The target is a bacterial DUF1858 domain-containing protein.

Target sequence: MEFSGDTTLKEVMENEKSKAIMEKHIPGCSNSPMLKMGYSMSLELIASLPQAGISAETYQAILDDLSKL

Starting binder sequence: SNNLSREEIIRIARKFLDKKIKEILSLVVSLPSPEEREISLKKIEKIFDEMYDFVADVRREAKGDEQIRKAIDKRKEEISDFRERVEEYLRQ

Predicted complex (target, then binder):
């Protein structure tokens, strides 16, 4: 599976390796009410939400780690 | 230019819908009082209605363009899942 900013949060969280990457960079993201509401949204959309609190640096680090899979 | 490319149509539609999603989330996280809650819930419902109307408009204007129709239908599924999750969150 190829991961990108267009990949949905759901797709990322359904794969054990990509889920681990998310938890590494955003501890507790599996239980975040905000992220749960956006499960079918793309990573790019999620990262753009002020309420998600995801810095540009964190988002890029997630994408970099995902690209190594 | 009288015609937008397929890719521009999809990008514009995504940008419009993403903006509406951000508006809804802003309302959801800012529900501090019962009176403000009722007004915000009505605004949220209106925004969802606008999103579904927009999806229907894009789908109709696409005619037989399968790439546009497929992209907007996928977006509609994502919006419907988002609505269900928002409703579940608000029922708590």
């Amino acid at each position: 599976m190829e991961f990108s900013g267009d990949t949905t949060l759901k797709e990322v969280m359904e794969n054990e390796k990509s889920k681990a990457i998310m938890e590494k960079h955003i501890p507790g993201c599996s239980n975040s009410p905000m992220l749960k509401m956006g499960y079918s949204m793309s990573l790019e959309l999620i990262a753009s939400l002020p309420q998600a609190g995801i810095s540009a640096e964190t988002y890029q680090a997630i994408l970099d780690d995902l690209s190594k899979l | 230019s009288n015609n937008l490319s397929r890719e521009e149509i999809i990008r514009i539609a995504r940008k419009f819908l993403d903006k509406k999603i951000k508006e809804i989330l802003s309302l959801v996280v800012s529900l501090p009082s019962p009176e403000e809650r009722e007004i915000s819930l009505k605004k949220i419902e209106k925004i969802f209605d606008e999103m579904y109307d927009f999806v229907a408009d894009v789908r109709r204007e696409a005619k037989g363009d399968e790439q546009i129709r497929k992209a907007i239908d996928k977006r509609k599924e994502e919006i419907s899942d988002f609505r269900e999750r928002v409703e579940e969150y608000l029922r708590q």

All structures and changes in binding described here come from computation, and none was measured.

The first mutant changes the binder's arginine 85 to methionine. In the starting design, which serves as the reference, this helix 3 arginine hydrogen-bonds to the backbone of target Lys36 and rests against Met37 and Tyr39. The mutant ranks lower, and its position on the target cannot be modelled reliably. Methionine is long and flexible but cannot donate a hydrogen bond, which may matter in this starting interface.

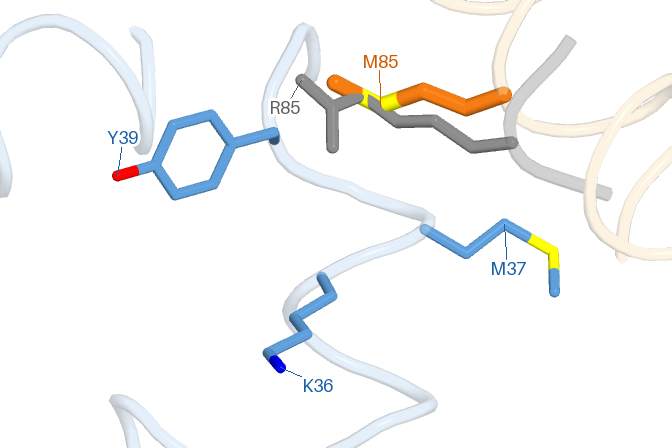
Arginine 85 to methionine near target Lys36, Met37 and Tyr39, with the old side chain in gray, the new one in orange and target residues in blue. Throughout, dashed lines are the polar contacts of just the one model drawn; a bond that most other predictions lack is treated as absent in the text.

A turn earlier on helix 3, aspartate 81 to leucine replaces a binder side chain that lies against target Ser40 and hydrogen-bonds to it. Predicted affinity falls sharply. No dependable bound structure emerges, but a likely reason is that a branched hydrocarbon makes a poor neighbor for this polar loop residue.

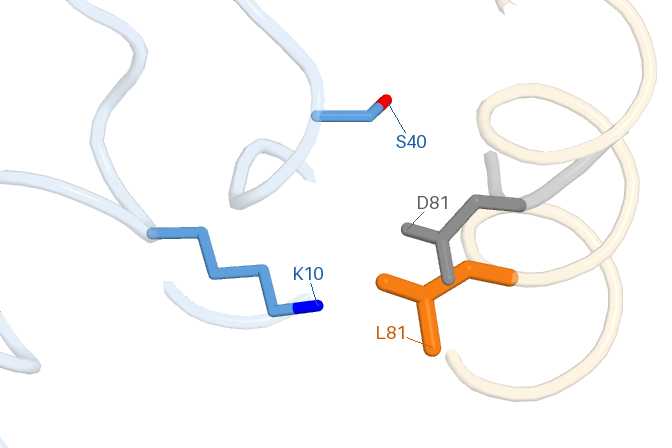
Aspartate 81 to leucine, shown with target Lys10 and Ser40.

Binder position 85 is tested again with arginine 85 to lysine, at the contact with target Lys36, Met37 and Tyr39. This mutant scores below the reference, and its placement is uncertain. Positive charge alone is evidently not enough to stand in for arginine here. Lysine lacks the broad, flat guanidinium group, which may fit this surface better.

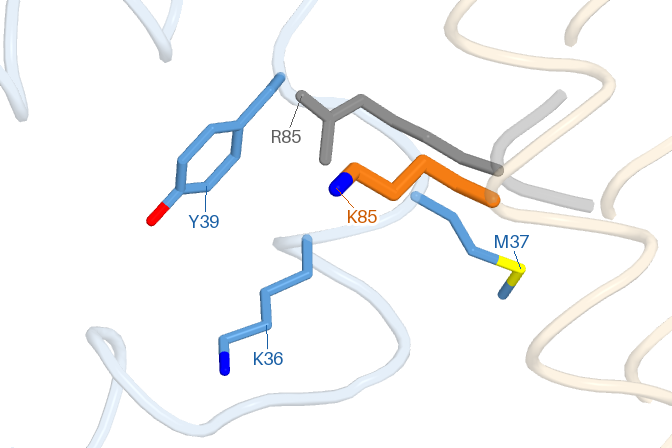
Arginine 85 to lysine beside target Lys36, Met37 and Tyr39.

On helix 1 of the binder, lysine 22 to methionine alters a residue that hydrogen-bonds to target Ser48 and leans on both that serine and Leu49. The swap is expected to hurt, and the model gives no trustworthy arrangement of the two proteins. Methionine imitates the hydrocarbon stem of lysine, so the missing charged, polar tip is the probable cause.

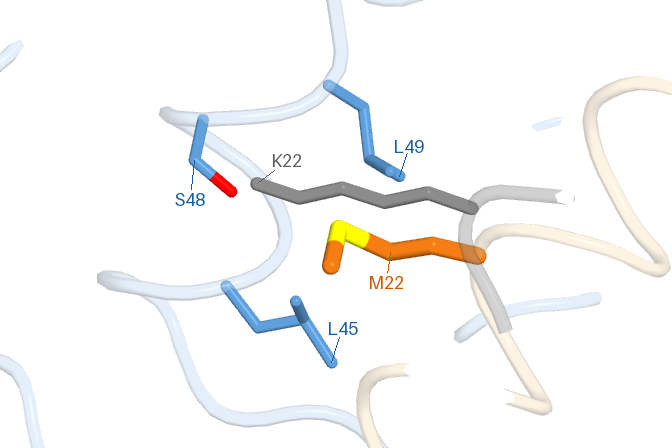
Lysine 22 to methionine with target Leu45, Ser48 and Leu49.

The next swap, aspartate 18 to methionine, is also on helix 1, where the binder's aspartate sits against target Leu45. By the score, the mutant is inferior to the reference. Its binding mode is unresolved, and the original contact does not explain the loss, since methionine ought to suit a leucine neighbor. The position may prefer a short, polar side chain.

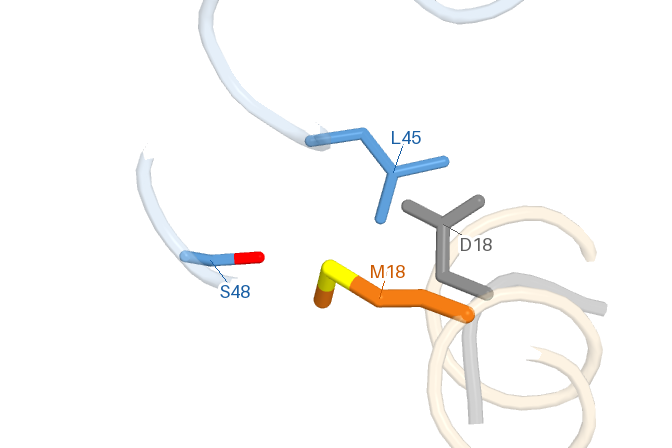
Aspartate 18 to methionine near target Leu45 and Ser48.

Arginine 75 to methionine changes a residue on the binder's helix 3 that only grazes target Leu45. The mutant ranks far lower, with no reliable docked structure. So faint a contact cannot account for a drop of this size. One possibility is that the arginine's charge matters over a longer range than direct contact.

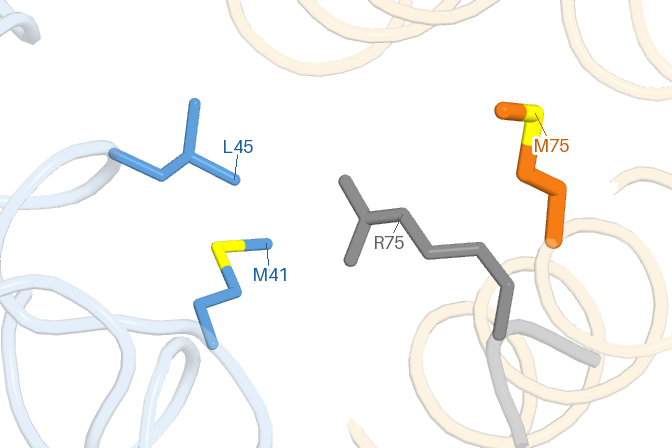
Arginine 75 to methionine, drawn with target Met41 and Leu45.

In the middle of the binder's helix 1 contact face, leucine 25 to glutamate replaces a side chain nestled among target Met34, Met37 and Leu49. Predicted affinity drops steeply, and the complex is no longer modelled with confidence. Burying a carboxylate among these hydrophobic residues would strip it of water without offering a compensating charge, which probably explains the result.

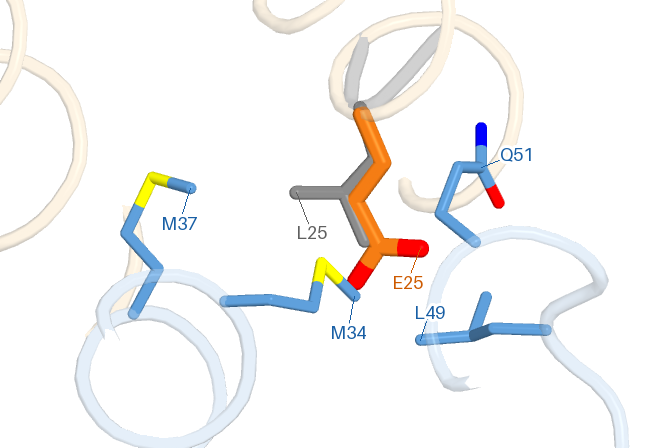
Leucine 25 to glutamate, laid onto the earlier design's pose, with target Met34, Met37, Leu49 and Gln51.

Glutamate 78 to arginine reverses a charge on helix 3, where the binder residue touches target Ser40 and forms a backbone hydrogen bond with it. This mutant scores far above the starting design and becomes the reference. Arg78 keeps the Ser40 contacts, lies against target Thr8, and reaches Asp6 with both a salt bridge and a hydrogen bond to its backbone. Elsewhere, binder Arg14 gains a hydrogen bond to the backbone of target Gly5 and a salt bridge with Glu44, while binder Lys22 shifts its nonpolar contact from Ser48 to Leu45. The likely source of the gain is charge matching: a long cation can pair with Asp6, which glutamate would tend to repel.

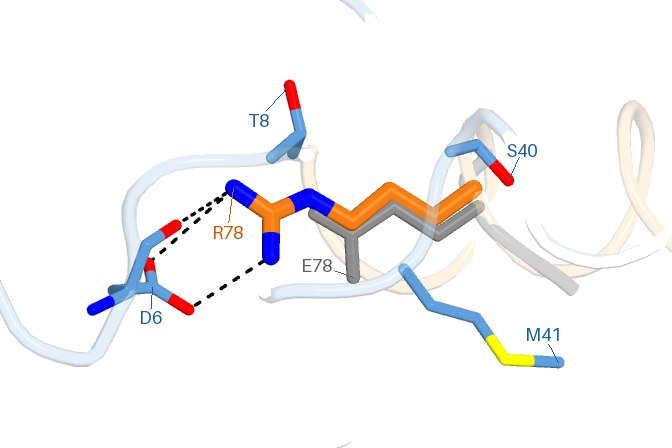
Glutamate 78 to arginine among target Asp6, Thr8, Ser40 and Met41.

With Arg78 carried forward, the following mutant changes aspartate 18 to asparagine at the binder's contact with target Leu45. Predicted affinity is essentially unchanged, so the reference stays. Asparagine meets Leu45 just as aspartate does. Taken with the methionine result, this suggests that small size or polarity matters more here than negative charge.

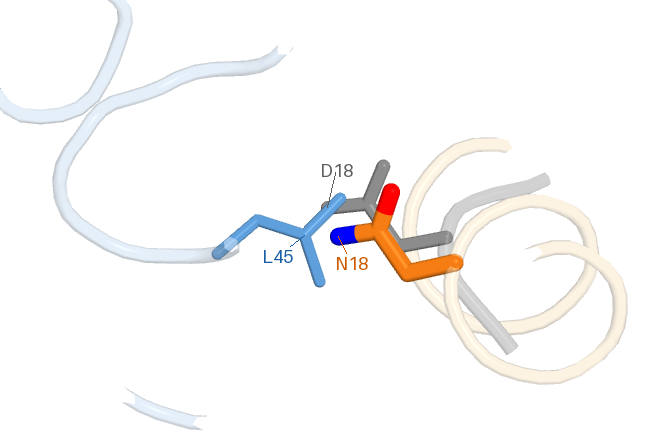
Aspartate 18 to asparagine next to target Leu45.

Tyrosine 89 to phenylalanine removes the hydroxyl from a helix 3 ring that covers target Pro33 and Met37. The mutant ranks about level with the reference and is not kept. Phenylalanine holds on to Met37 but loses Pro33, and binder Arg14 gives up its hydrogen bond to target Gly5. The ring against Met37 seems to supply most of what this position contributes.

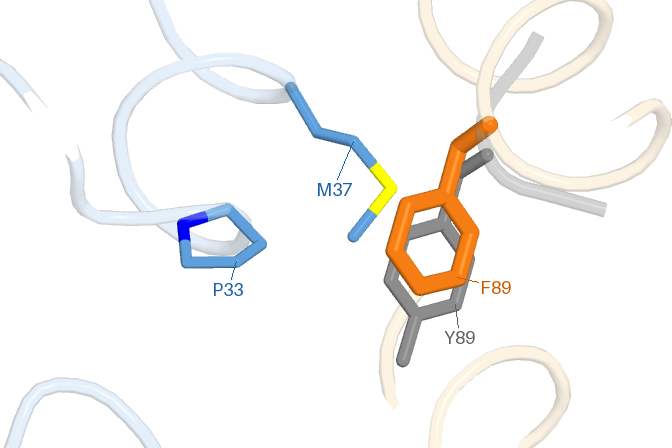
Tyrosine 89 to phenylalanine with target Pro33 and Met37.

Aspartate 81 to tyrosine puts an aromatic ring where the binder touches and hydrogen-bonds to target Ser40. The change is expected to hurt. Tyrosine contacts target Tyr39 as well as Ser40, but the hydrogen bond disappears. Binder Arg14 also loses its links to target Gly5 and Glu44, and binder Leu25 parts from Met37. The bulky ring may nudge the binder out of its seat. Like leucine, it appears to be a poor substitute for an acidic group beside this loop.

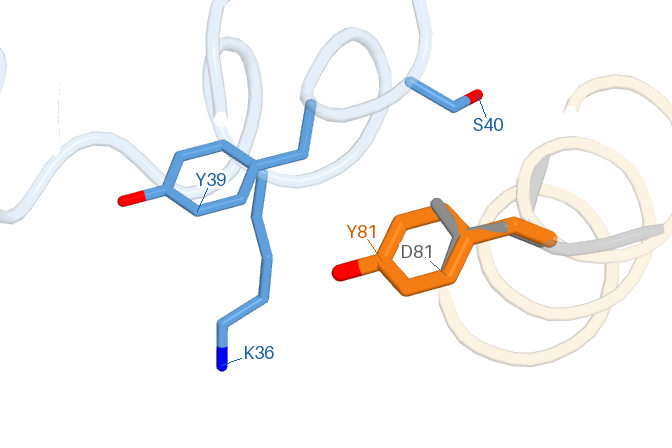
Aspartate 81 to tyrosine beside target Lys36, Tyr39 and Ser40.

Leucine 25 to valine shortens a binder side chain that, in the current reference, touches target Met34, Met37, Met41 and Leu49. The mutant ranks higher and takes over as the reference. Valine retains Met34, Met37 and Leu49, loses Met41 and picks up Gln51. The gain comes even though binder Arg14 no longer bonds to target Gly5 or Glu44. Unlike glutamate, valine preserves the hydrophobic character of the site, and its smaller size may let helix 1 settle more comfortably against the target.

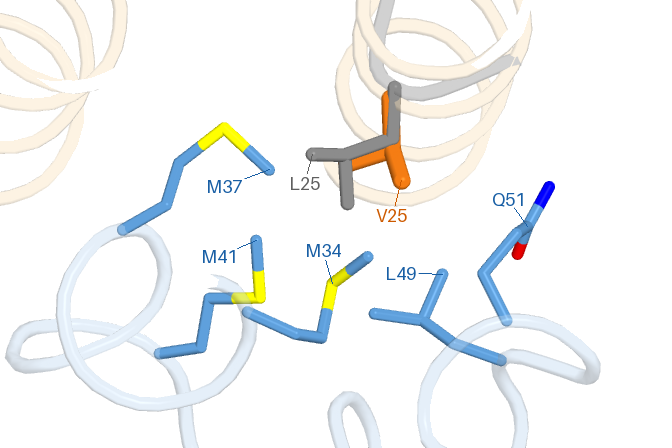
Leucine 25 to valine among target Met34, Met37, Met41, Leu49 and Gln51.

The reference now carries both Val25 and Arg78, and its Arg75 forms a salt bridge with target Asp6. Arginine 75 to isoleucine is tested in this setting, and predicted affinity falls. Isoleucine makes no lasting contact with the target. Binder Arg14 and Arg78 also lose their salt bridges to Asp6, Arg78 loses its hydrogen bond to that residue's backbone, and binder Arg85 ends up near the like charge of target Lys10. Arg75 therefore seems to help hold a cluster of arginines around Asp6. A role for its charge would also fit the earlier loss with methionine.

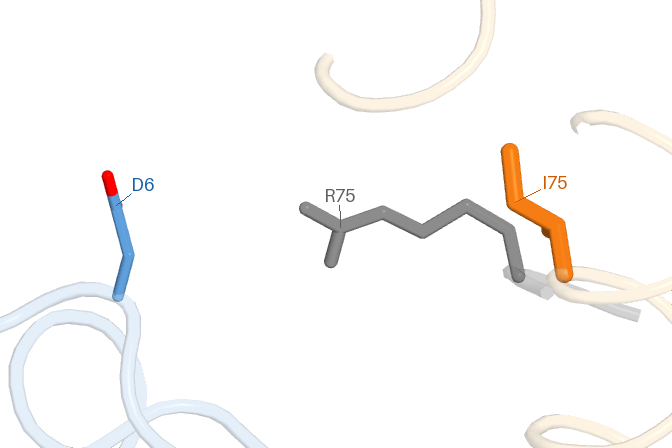
Arginine 75 to isoleucine, shown with target Asp6.

Isoleucine 44 to valine trims a residue on the binder's helix 2 that has no persistent contact with the target. The score hardly distinguishes this mutant from the reference, which is retained. Valine does not reach the target either, although binder Val28 loses touch with target Met37. A conservative swap away from the interface would be expected to matter little.

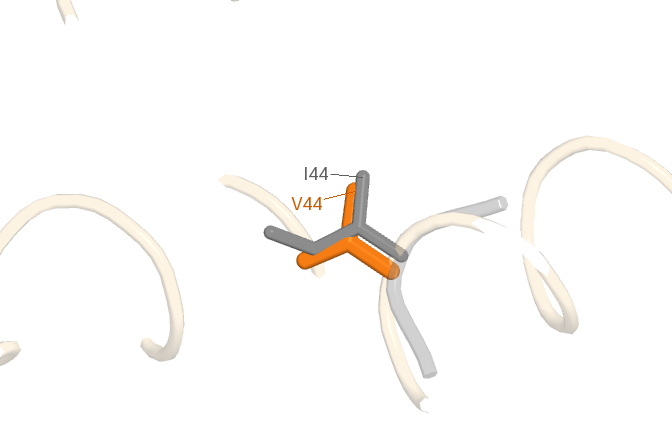
Isoleucine 44 to valine, with no target residue close enough to be drawn.

Back on helix 1, lysine 22 to arginine changes a binder residue that now lies along target Leu45 and Leu49 and hydrogen-bonds to Ser48. The swap is expected neither to help nor to hurt, and it is not adopted. Arginine keeps both leucine contacts but drops the hydrogen bond. Since methionine ranks lower at this position in the starting design, a long side chain with a positive tip may count for more than the particular bond to Ser48.

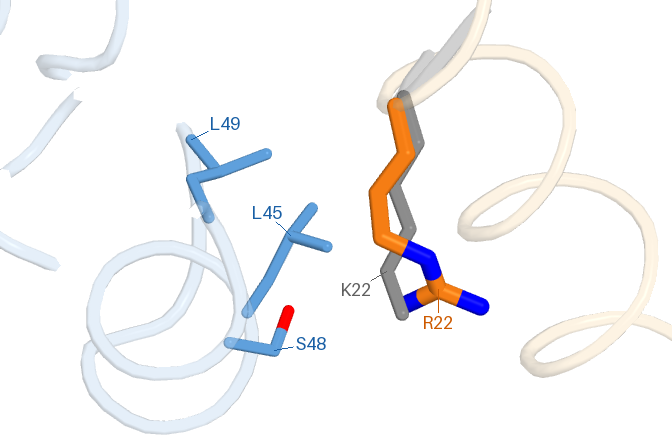
Lysine 22 to arginine near target Leu45, Ser48 and Leu49.

Arginine 85 to serine removes most of the binder side chain that spans target Met37 and Tyr39 and bonds to the Lys36 backbone. The mutant scores about the same as the reference and does not replace it. Serine touches only Met37, binder Asp81 loses its hold on target Ser40, and binder Phe82 comes away from Met37. The contacts do not explain why these losses cost so little. Methionine and lysine were tried before the swaps at positions 25 and 78, so the newer interface may depend less on Arg85, or a small residue may simply be easier to accommodate than an ill-fitting long one.

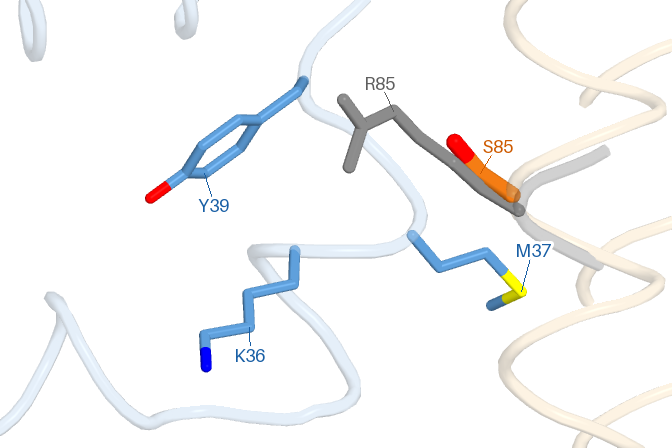
Arginine 85 to serine with target Lys36, Met37 and Tyr39.

Valine 29 to tyrosine enlarges a helix 1 residue of the binder that touches target Gln51. Predicted affinity holds roughly steady, leaving the reference in place. The ring keeps Gln51 and extends to Met34 and Met37. There is apparently room for it, but the extra contact brings no clear benefit, perhaps because neighboring binder residues already cover those methionines.

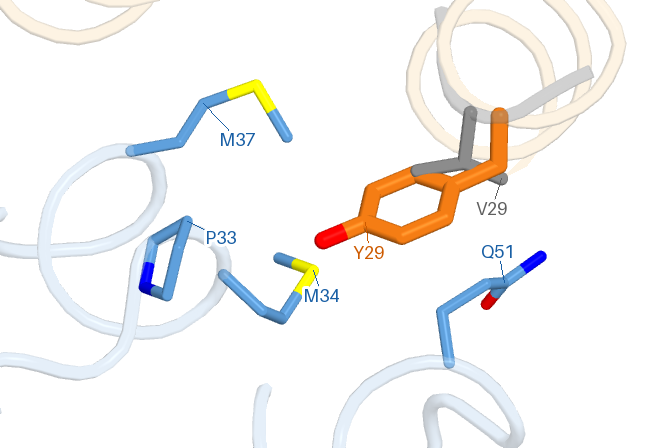
Valine 29 to tyrosine beside target Pro33, Met34, Met37 and Gln51.

Aspartate 81 to glutamate lengthens the binder's acidic hydrogen-bond partner for target Ser40. The two designs rank about equally, and aspartate stays. Glutamate still touches Ser40 but no longer hydrogen-bonds to it. That bond thus looks dispensable, and the losses with leucine and tyrosine more likely reflect the missing carboxylate or the added hydrophobic bulk. The nearby positive charge of target Lys10 could contribute to this preference.

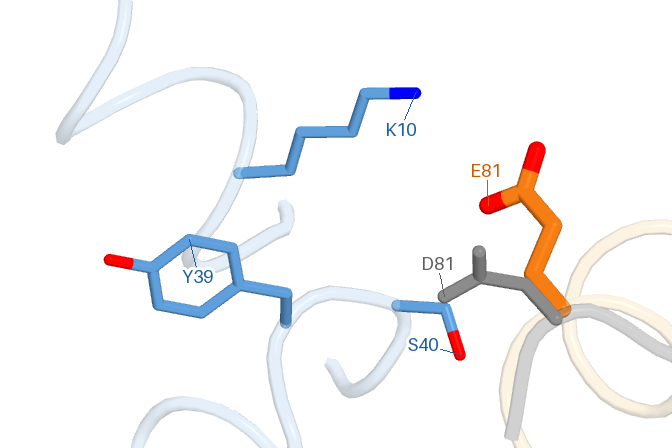
Aspartate 81 to glutamate with target Lys10, Tyr39 and Ser40.

The best design overall carries two swaps, glutamate 78 to arginine and leucine 25 to valine. It ranks far higher than the starting design, and its interface is predicted with confidence.

Final binder sequence: SNNLSREEIIRIARKFLDKKIKEIVSLVVSLPSPEEREISLKKIEKIFDEMYDFVADVRREAKGDEQIRKAIDKRKERISDFRERVEEYLRQ

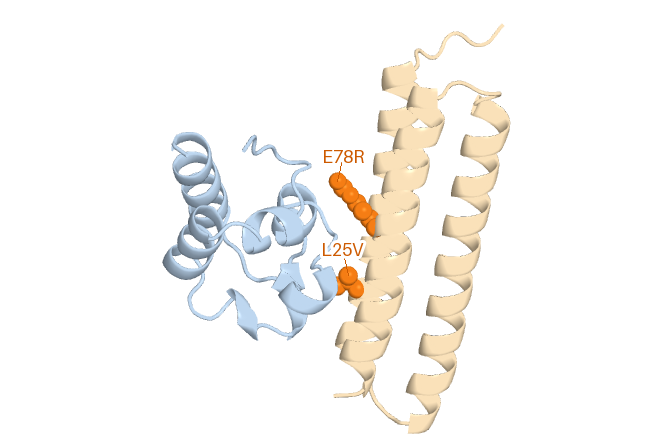
The final complex, with the target in pale blue, the binder in pale orange and the side chains that differ from the start as orange spheres.

For this target, the predictions favor a binder that covers the hydrophobic patch of Met34, Met37, Met41, Leu45 and Leu49 and presents positive charge to Asp6. Binder Ile21, Val25, Val28, Phe82, Val86 and Tyr89 provide the nonpolar cover. Position 25 does best with a compact hydrophobic residue, whereas position 89 accepts either tyrosine or phenylalanine and position 29 tolerates a larger ring without gain. Arginine at binder position 78 gives the largest predicted improvement, and it converges on target Asp6 together with Arg75 and Arg14.

Around that core, the predictions favor an acidic residue at binder position 81 facing target Ser40, lysine or arginine at 22 across Leu45 and Leu49, and a short polar residue at 18. Arginine is a sound choice at 85, though serine is tolerated in the final background. The swaps to avoid are a buried acid at 25, a return to glutamate at 78, methionine or lysine at 85 (both tested only in the starting design), and hydrophobic replacements at 18, 22, 75 and 81. Every attempt to make those polar positions more hydrophobic lowers predicted affinity.